Scientist: The target is a putative zinc-finger domain-containing protein from Bacteria.
Target sequence: MSKFTDYQLMIFEKEKIECDDVLELLGDYQDQELPLSLRARVASHLAQCPHCFEVERGYRMVVDLARELKEPPMPEGVRRRLREALNRRLGLRL
Starting binder, our first reference: PSEEELRELQEWLEMIREELASLLQMIKSGSPSSSEEEAIRRKFNILLRYYVVLRRYVKYLMRNS

Modelled complex:
Amino acid sequence: MSKFTDYQLMIFEKEKIECDDVLELLGDYQDQELPLSLRARVASHLAQCPHCFEVERGYRMVVDLARELKEPPMPEGVRRRLREALNRRLGLRL
Amino acid sequence: PSEEELRELQEWLEMIREELASLLQMIKSGSPSSSEEEAIRRKFNILLRYYVVLRRYVKYLMRNS
């Protein structure tokens, strides 16, 4: 119980995982922190969904870049209050 | 970090993830024109970068708490 969020536990019980579920799990997937059965289900979905496959590749590229730059953890006013709550709830201009 | 700070960061993660999901659904639907799809993909990639960086920070904080 302590290793999984309520959302992740809900995903475990689903008959078929969806793209939203993959987005939730993708970080743990990349970090190799998913249980084997759930990892296999994510991998299966990626093999069957070109869009999620593309997302996984993009995610990995960002992670790899952050590791190479040894990017410090966020601060700077927690990256200016997460770029002012993503320019007031996703209107952007960052 | 306080529990309140961590909760705020996690709420931001959820906000971004939900928007990423919405944008992905639009792309999958095939409804947008070519120029609209391009704009959607740009927004997606920008938010994905923020999502990854924010998630890494949250994980860092949880390891050091």
């Amino acid at each position: 119980m302590s290793k999984f969020t309520d959302y992740q536990l809900m995903i475990f019980e689903k008959e078929k995982i969806e793209c939203d579920d993959v987005l939730e799990l993708l970080g743990d997937y990349q970090d190799q922190e998913l249980p084997l059965s759930l990892r296999a289900r994510v991998a299966s979905h990626l093999a069957q969904c070109p869009h999620c496959f593309e997302v996984e590749r993009g995610y990995r590229m960002v992670v790899d870049l952050a590791r190479e730059l040894k990017e410090p953890p966020m601060p700077e006013g927690v990256r200016r209050r997460l770029r002012e709550a993503l320019n007031r709830r996703l209107g952007l201009r960052l | 970090p306080s529990e309140e700070e961590l909760r705020e960061l996690q709420e931001w993660l959820e906000m971004i993830r939900e928007e990423l999901a919405s944008l992905l659904q639009m792309i999958k639907s095939g409804s947008p024109s070519s120029s609209e799809e391009e704009a959607i993909r740009r927004k997606f990639n920008i938010l994905l970068r923020y999502y990854v960086v924010l998630r890494r920070y949250v994980k860092y904080l949880m390891r050091n708490s």
Every structure and every binding outcome we discuss is computed; none of it has been measured. Would the A to K at position 21 mutant, changed in the binder's helix 1, outcompete the reference for the target?

Colleague: Yes, plausibly it would; it is predicted to bind better, so K21 joins the reference. The binder's A21 makes only marginal contact with the target's D20 and L23. K21 lies against the target's D20, L23 and E24 and forms a salt bridge with E24. The likely reason is charge: a positive side chain suits an acidic patch.

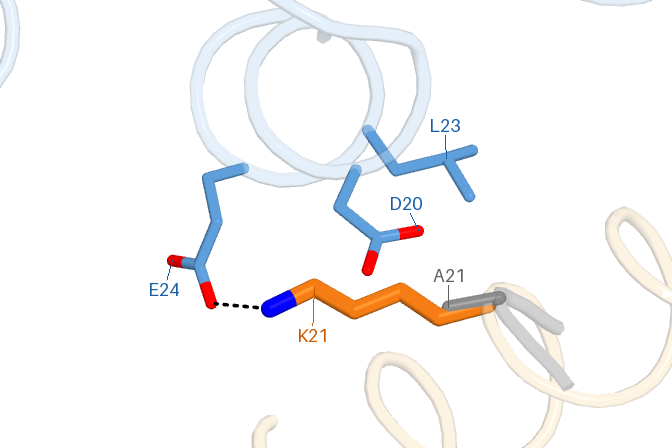
Close-up of A21K, with the old side chain in gray, the new one in orange and the target's D20, L23 and E24 in blue. Throughout, dashed lines are the polar contacts of just the one model drawn; only those that persist from model to model count as bonds in the text.

Scientist: Next is a mutant with four substitutions in helix 2: R to Y at position 55, R to A at position 56, Y to L at position 57 and Y to L at position 60. I'm worried they might wreck binding. Should I be?

Colleague: Yes, binding is predicted to worsen by a wide margin, and the reference stays. The binder's R55 hydrogen-bonds to the backbone of the target's G27 and forms salt bridges with its D28 and D31. Y55 still touches G27 and hydrogen-bonds to D28, but has no charge to offer. L57 keeps M74 and loses P73 and P75, L60 still meets P73, and A56 has no lasting contact. Losing the charge at 55 may matter most, though this mutant can't separate the four.

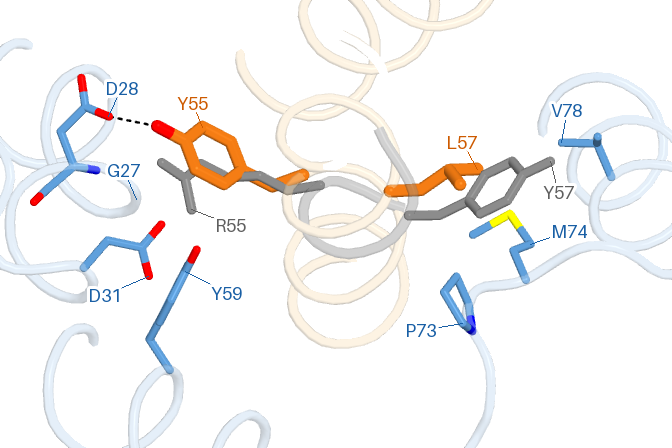
Close-up of R55Y and Y57L, with the target's G27, D28, D31, Y59, P73, M74 and V78.

Scientist: Back to helix 1, with E to R at position 19. Does it help or hurt?

Colleague: Neither, by the prediction; the reference stays. The binder's E19 rests against the target's L90. R19 does too, and adds a hydrogen bond to L90's backbone. Since the charge flips without consequence, charge probably counts for little here.

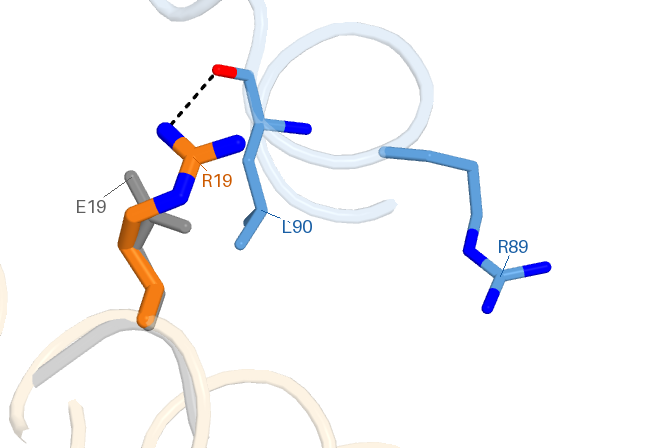
Close-up of E19R, with the target's R89 and L90.

Scientist: Its neighbor, then: E to D at position 18. Does that weaken or strengthen binding to the target?

Colleague: Neither; predicted binding holds level, and the reference is unchanged. Both E18 and D18 sit near the target's E24, negative beside negative. The substitution shortens the side chain but keeps that mildly unfavorable pairing, which probably explains the tie.

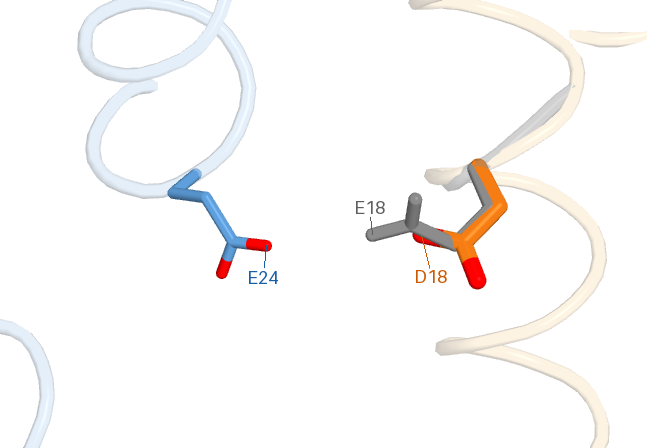
Close-up of E18D, with the target's E24.

Scientist: What happens to binding in the mutant with E to D at position 8, R to T at position 17, K to L at position 21 and L to F at position 48?

Colleague: It likely goes down, and by a lot, so the reference stays. In the reference, the binder's E8 pairs with the target's R81, R17 and K21 both pair with E24, and L48 lies against G58 and Y59. The mutant's placement on the target is too uncertain to read new contacts. T17 and L21 do remove two positive charges facing E24, a plausible part of the loss, but the four can't be told apart.

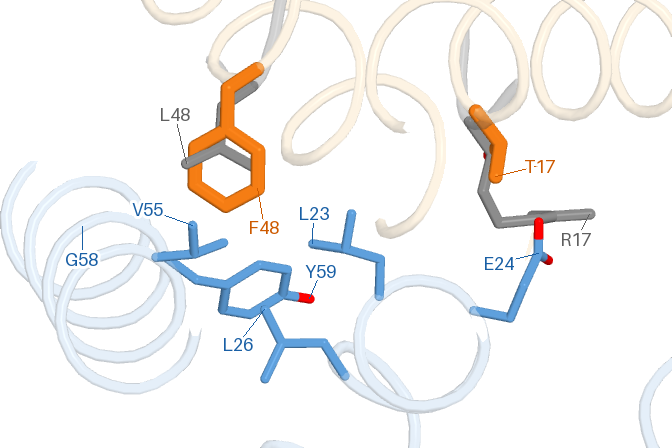
Close-up of R17T and L48F, with the target's L23, E24, L26, V55, G58 and Y59.

Scientist: Evaluate R to Q at position 55, on its own: better binder, worse binder, or equivalent?

Colleague: Worse binder, predicted to be far worse, so R55 stays. Q55 gives up G27 and the salt bridges with the target's D28 and D31. It gains hydrogen bonds to the backbone of L23 and E24, and one to Y59. Those don't seem to compensate, probably because glutamine is neutral and this part of the target is acidic.

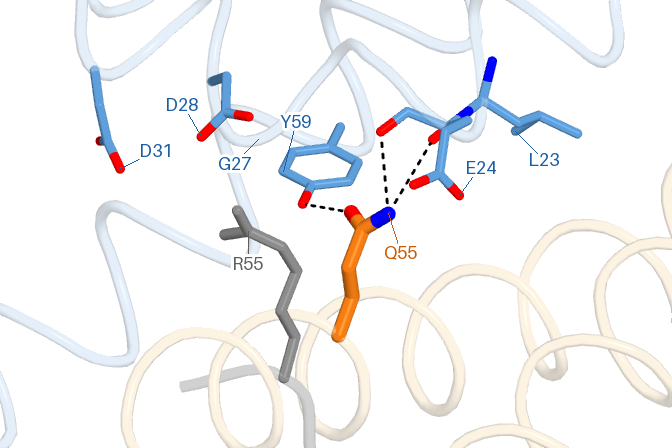
Close-up of R55Q, with the target's L23, E24, G27, D28, D31 and Y59.

Scientist: Would the Y to L at position 50 mutant, in helix 2, outcompete the reference?

Colleague: Plausibly not; the two are predicted to be evenly matched, and the reference keeps Y50. The binder's Y50 touches the target's L82, R83, L86 and L94, while L50 keeps only L94. Elsewhere, the binder's L20 gains L23. On contacts alone I'd expect a loss, so they don't fully explain the tie; perhaps a greasy side chain is enough here.

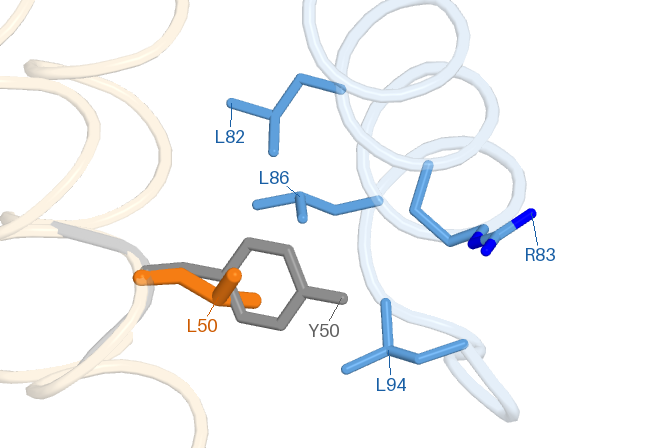
Close-up of Y50L, with the target's L82, R83, L86 and L94.

Scientist: I'm worried K to S at position 21 might wreck binding. Should I be?

Colleague: Yes, binding is predicted to worsen, plainly though not drastically, and K21 stays. S21 hydrogen-bonds to the target's D20 but loses L23, E24 and the salt bridge with E24. Serine is shorter and uncharged, which likely costs it here.

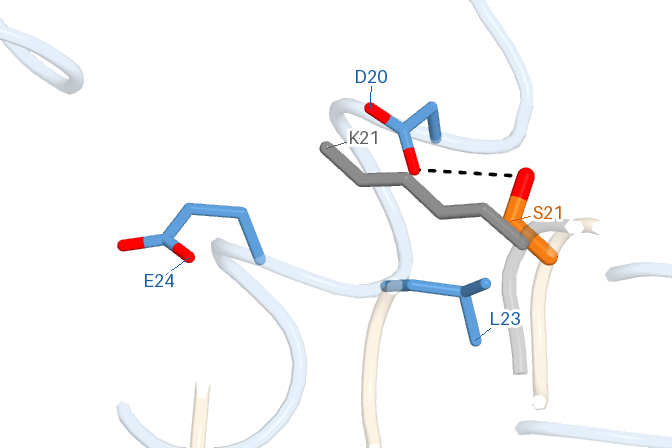
Close-up of K21S, with the target's D20, L23 and E24.

Scientist: Now four in helix 2: K to R at position 43, Y to L at position 50, Y to I at position 51 and L to E at position 54. Do they help or hurt?

Colleague: They hurt, with a large predicted drop; the reference stays. In the reference, the binder's K43 lies along the target's L92, Y51 meets Y59, and L54 sits against M74 and L82. The mutant has no reliable predicted placement, so its own contacts can't be read. Y50L alone is neutral, so suspicion falls on the others or on the combination. L54E puts a charge where a greasy side chain meets greasy neighbors, a likely contributor.

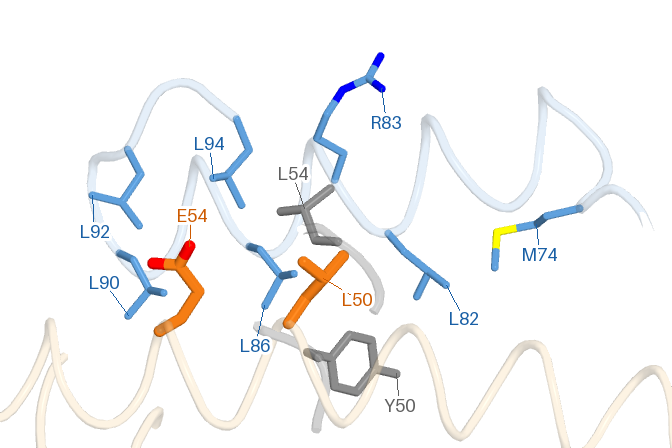
Close-up of Y50L and L54E, with the target's M74, L82, R83, L86, L90, L92 and L94.

Scientist: Does V to T at position 52, also in helix 2, weaken or strengthen binding to the target?

Colleague: It weakens it, by a plain predicted step, so V52 stays. The binder's V52 touches the target's Y59, V62 and V63; T52 keeps Y59 and V62 but loses V63. The two side chains are close in size, so threonine's added polarity in a greasy spot is the likelier problem.

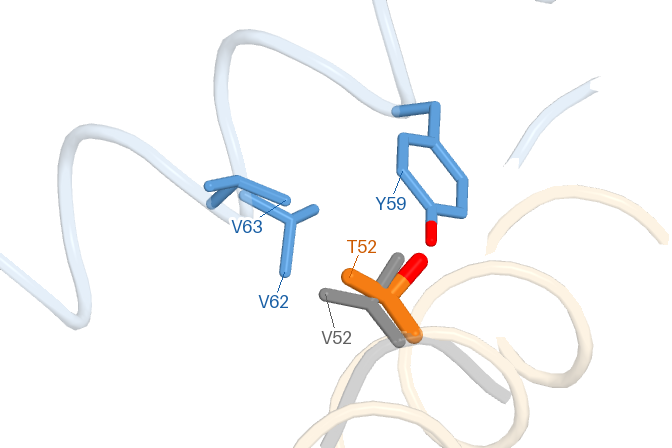
Close-up of V52T, with the target's Y59, V62 and V63.

Scientist: What happens to binding in the mutant with R to Y at position 17, K to R at position 28, V to Y at position 53 and L to M at position 54?

Colleague: It likely goes far down, and the reference stays. Y17 still touches the target's L23 and E24 and hydrogen-bonds to E24 and to D20's backbone, but R17's salt bridge with E24 is gone. The unchanged K21 loses its own salt bridge with E24 as well. R28 keeps C19 and H51, M54 keeps M74 and L82, and Y53 swaps M74 for V62 and A66. Leaving E24 without a positive partner may explain part of the drop, but the substitutions aren't isolated.

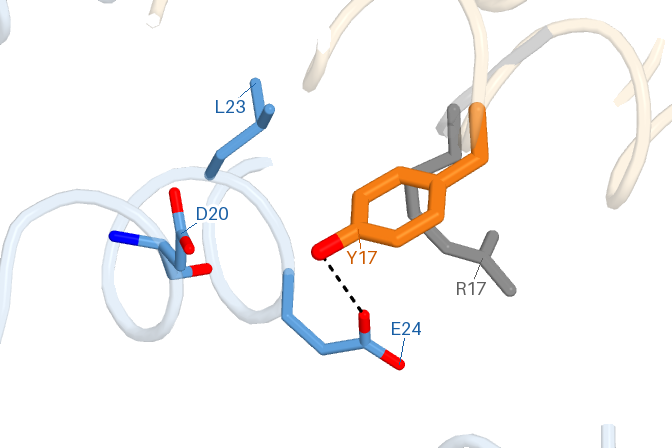
Close-up of R17Y, with the target's D20, L23 and E24.

Scientist: Evaluate the mutant with L to Y at position 20, L to F at position 48, Y to F at position 51 and Y to R at position 57: better binder, worse binder, or equivalent?

Colleague: Worse binder, by a large predicted margin; nothing carries forward. In the reference, the binder's L20 only grazes the target's L23, L48 meets G58 and Y59, Y51 meets Y59, and Y57 covers P73, M74 and P75. The prediction doesn't settle on a dependable placement for the mutant. Y57R trades an aromatic side chain for a charged one on a mostly greasy surface, which may contribute.

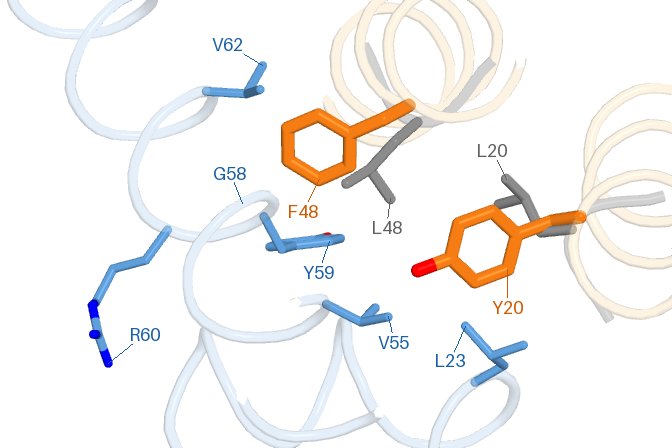
Close-up of L20Y and L48F, with the mutant laid onto the earlier design's pose and the target's L23, V55, G58, Y59, R60 and V62.

Scientist: Would the mutant with E to I at position 8, K to F at position 28, K to I at position 43 and Y to I at position 57 outcompete the reference?

Colleague: No, plausibly it would lose, and heavily; the reference stays. The reference has E8 paired with the target's R81, K28 against C19 and H51, K43 against L92, and Y57 against P73, M74 and P75. Again the mutant's position is too uncertain to show what replaces these. E8I certainly removes the charge that pairs with R81, one possible cause among four.

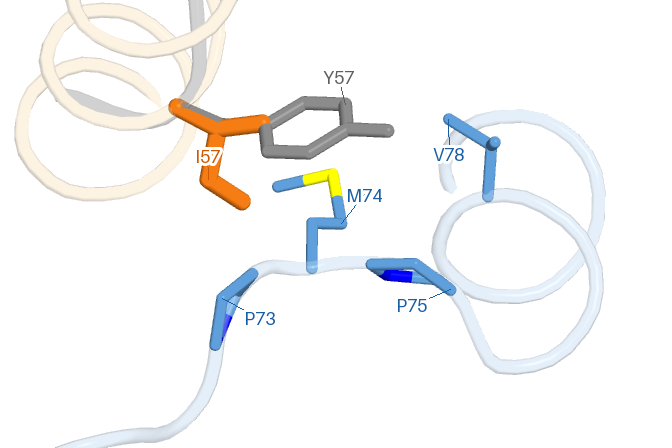
Close-up of Y57I, with the mutant laid onto the earlier design's pose and the target's P73, M74, P75 and V78.

Scientist: Here is a set spanning both helices and the loop: W to E at position 12, K to A at position 21, S to R at position 31 and K to E at position 43. I'm worried it might wreck binding. Should I be?

Colleague: Yes, binding is predicted to worsen greatly, and the reference stays. The binder's W12 covers the target's R81 and L82; E12 forms salt bridges with R79 and R83 instead. A21 keeps only D20, E43 moves from L92 to L90, and R31, like S31, finds no lasting partner. The unchanged E8 loses its salt bridge with R81, and M15 loses L86 and R89. Losing K21's charge probably contributes, since K21S alone also weakens predicted binding; the rest can't be apportioned.

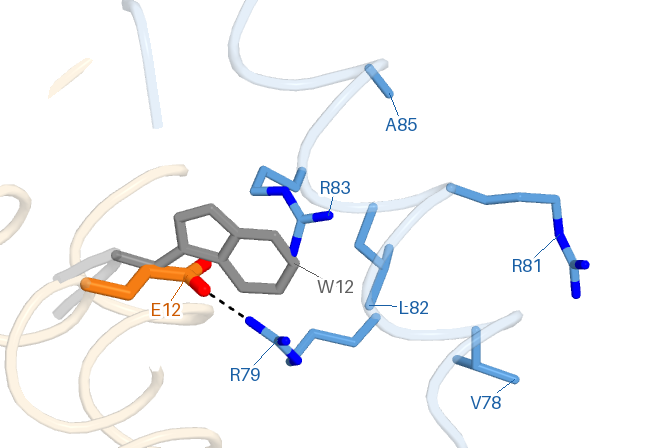
Close-up of W12E, with the target's V78, R79, R81, L82, R83 and A85.

Scientist: Does the mutant with E to V at position 19, Q to T at position 25, R to K at position 49 and K to E at position 59 help or hurt?

Colleague: It hurts, with a large predicted loss, so the reference stays. The binder's K59 forms salt bridges with the target's D31 and E33, and E59 has no lasting contact. V19 still touches L90, K49 has a weaker hold on V62 than R49, and T25 loses a marginal touch on D20. K59E sets negative against negative, a likely contributor, though it isn't tested alone.

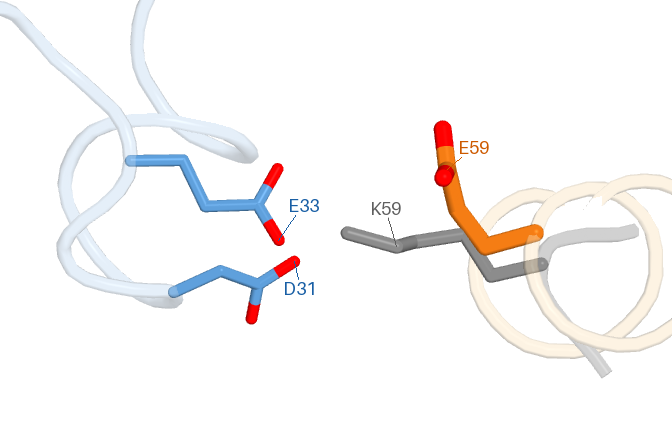
Close-up of K59E, with the target's D31 and E33.

Scientist: Position 50 again, now Y to W. Does it weaken or strengthen binding to the target?

Colleague: Neither; predicted binding is steady, and the reference keeps Y50. W50 holds the target's L82, R83, L86 and L94 and adds R79. Nearby, the binder's L47 gains L86 and L92, while M15 loses L86. One large aromatic replaces another, which probably accounts for the tie.

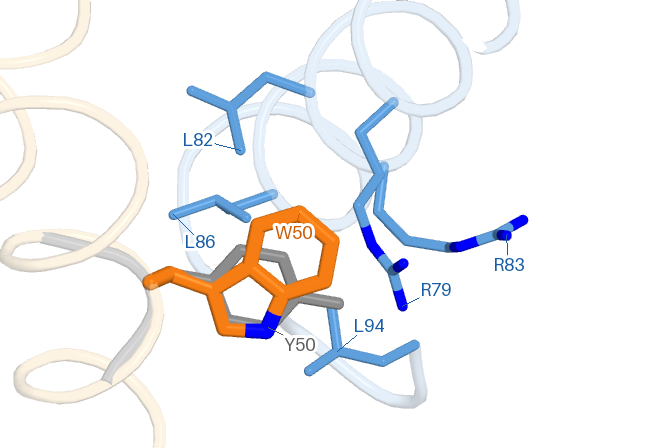
Close-up of Y50W, with the target's R79, L82, R83, L86 and L94.

Scientist: What happens to binding in the mutant with E to R at position 19, K to E at position 43, Y to L at position 50 and V to S at position 53?

Colleague: It likely goes up, a plain predicted gain, so all four join the reference. R19 stays on the target's L90 and E43 on L92. L50 keeps only L82 of Y50's contacts. S53 gives up M74 for a hydrogen bond to R79, and the binder's L47 gains L86. E19R and Y50L are each neutral alone, so the gain may come from K43E, V53S or the combination. A polar serine beside an arginine is reasonable, but nothing isolates it.

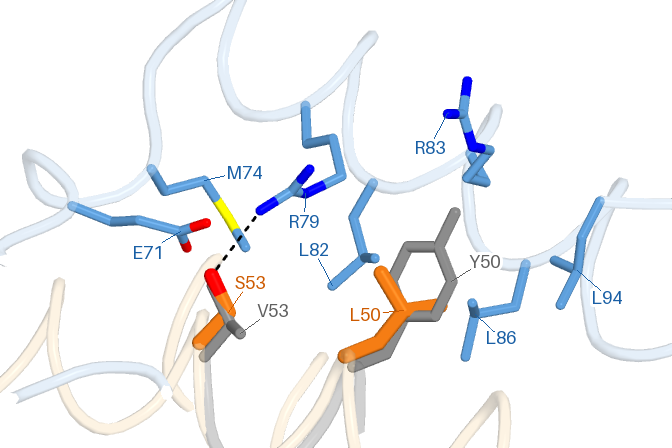
Close-up of Y50L and V53S, with the target's E71, M74, R79, L82, R83, L86 and L94.

Scientist: Against that new reference, evaluate W to L at position 12, V to F at position 52, Y to F at position 57 and Y to W at position 60: better binder, worse binder, or equivalent?

Colleague: Worse binder, predicted to be far worse, so the reference stands. There, the binder's W12 covers the target's R81 and L82, V52 meets Y59, V62 and V63, Y57 meets P73, M74, P75 and V78, and Y60 meets P73. The mutant gets no trustworthy placement. All four new side chains are still greasy, so size or shape may be at fault, but the contacts can't say which.

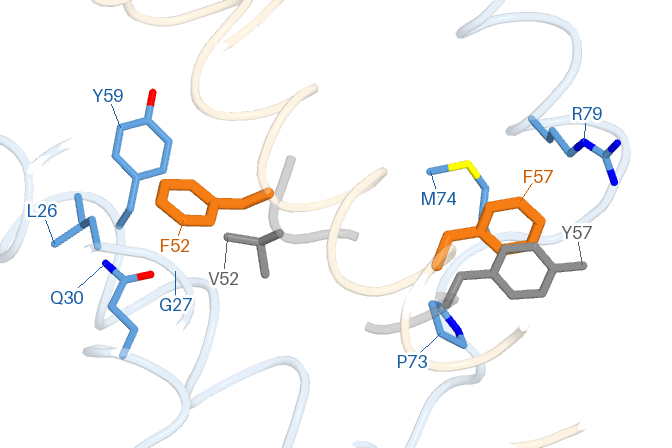
Close-up of V52F and Y57F, with the target's L26, G27, Q30, Y59, P73, M74 and R79.

Scientist: So which design finishes as the best?

Colleague: The one carrying A21K, E19R, K43E, Y50L and V53S, predicted to bind far better than the starting design.
Final design: PSEEELRELQEWLEMIRERLKSLLQMIKSGSPSSSEEEAIRREFNILLRLYVSLRRYVKYLMRNS

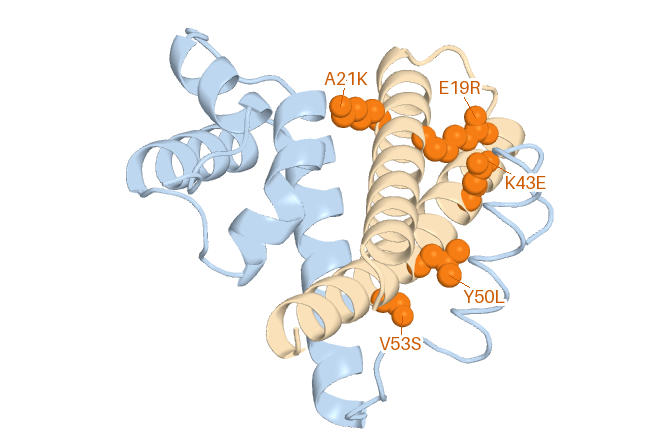
The whole final complex, with the target in pale blue, the binder in pale orange and the side chains that differ from the start as orange spheres.

Scientist: What does this target want from a binder?

Colleague: The predictions favor positive charge against its acidic stretch. R55, facing D28 and D31, has the strongest support: glutamine alone is far worse there, and tyrosine fails within a set. K21, facing E24, beats both alanine and serine in single substitutions. R17 and K59 also pair with acidic residues, but their replacements are tested only in groups, so their importance is likely rather than shown.

The greasy surface wants greasy side chains. V52, against Y59, V62 and V63, is best left as valine, since threonine alone weakens predicted binding. W12, L48, L54 and Y57 also cover this kind of surface, and every set that changes them loses, except that no set shows which change is to blame.

Some positions are forgiving. Position 50 accepts tyrosine, leucine or tryptophan, position 19 accepts glutamate or arginine, and position 18 accepts glutamate or aspartate. Serine at 53, near R79, and glutamate at 43 are promising only as part of the winning combination; K43E also appears in a losing one.

What to avoid, then, is neutralizing the positive residues that face D28, D31 and E24, adding polarity at 52, and changing several contact residues at once, which usually loses here and hides the cause.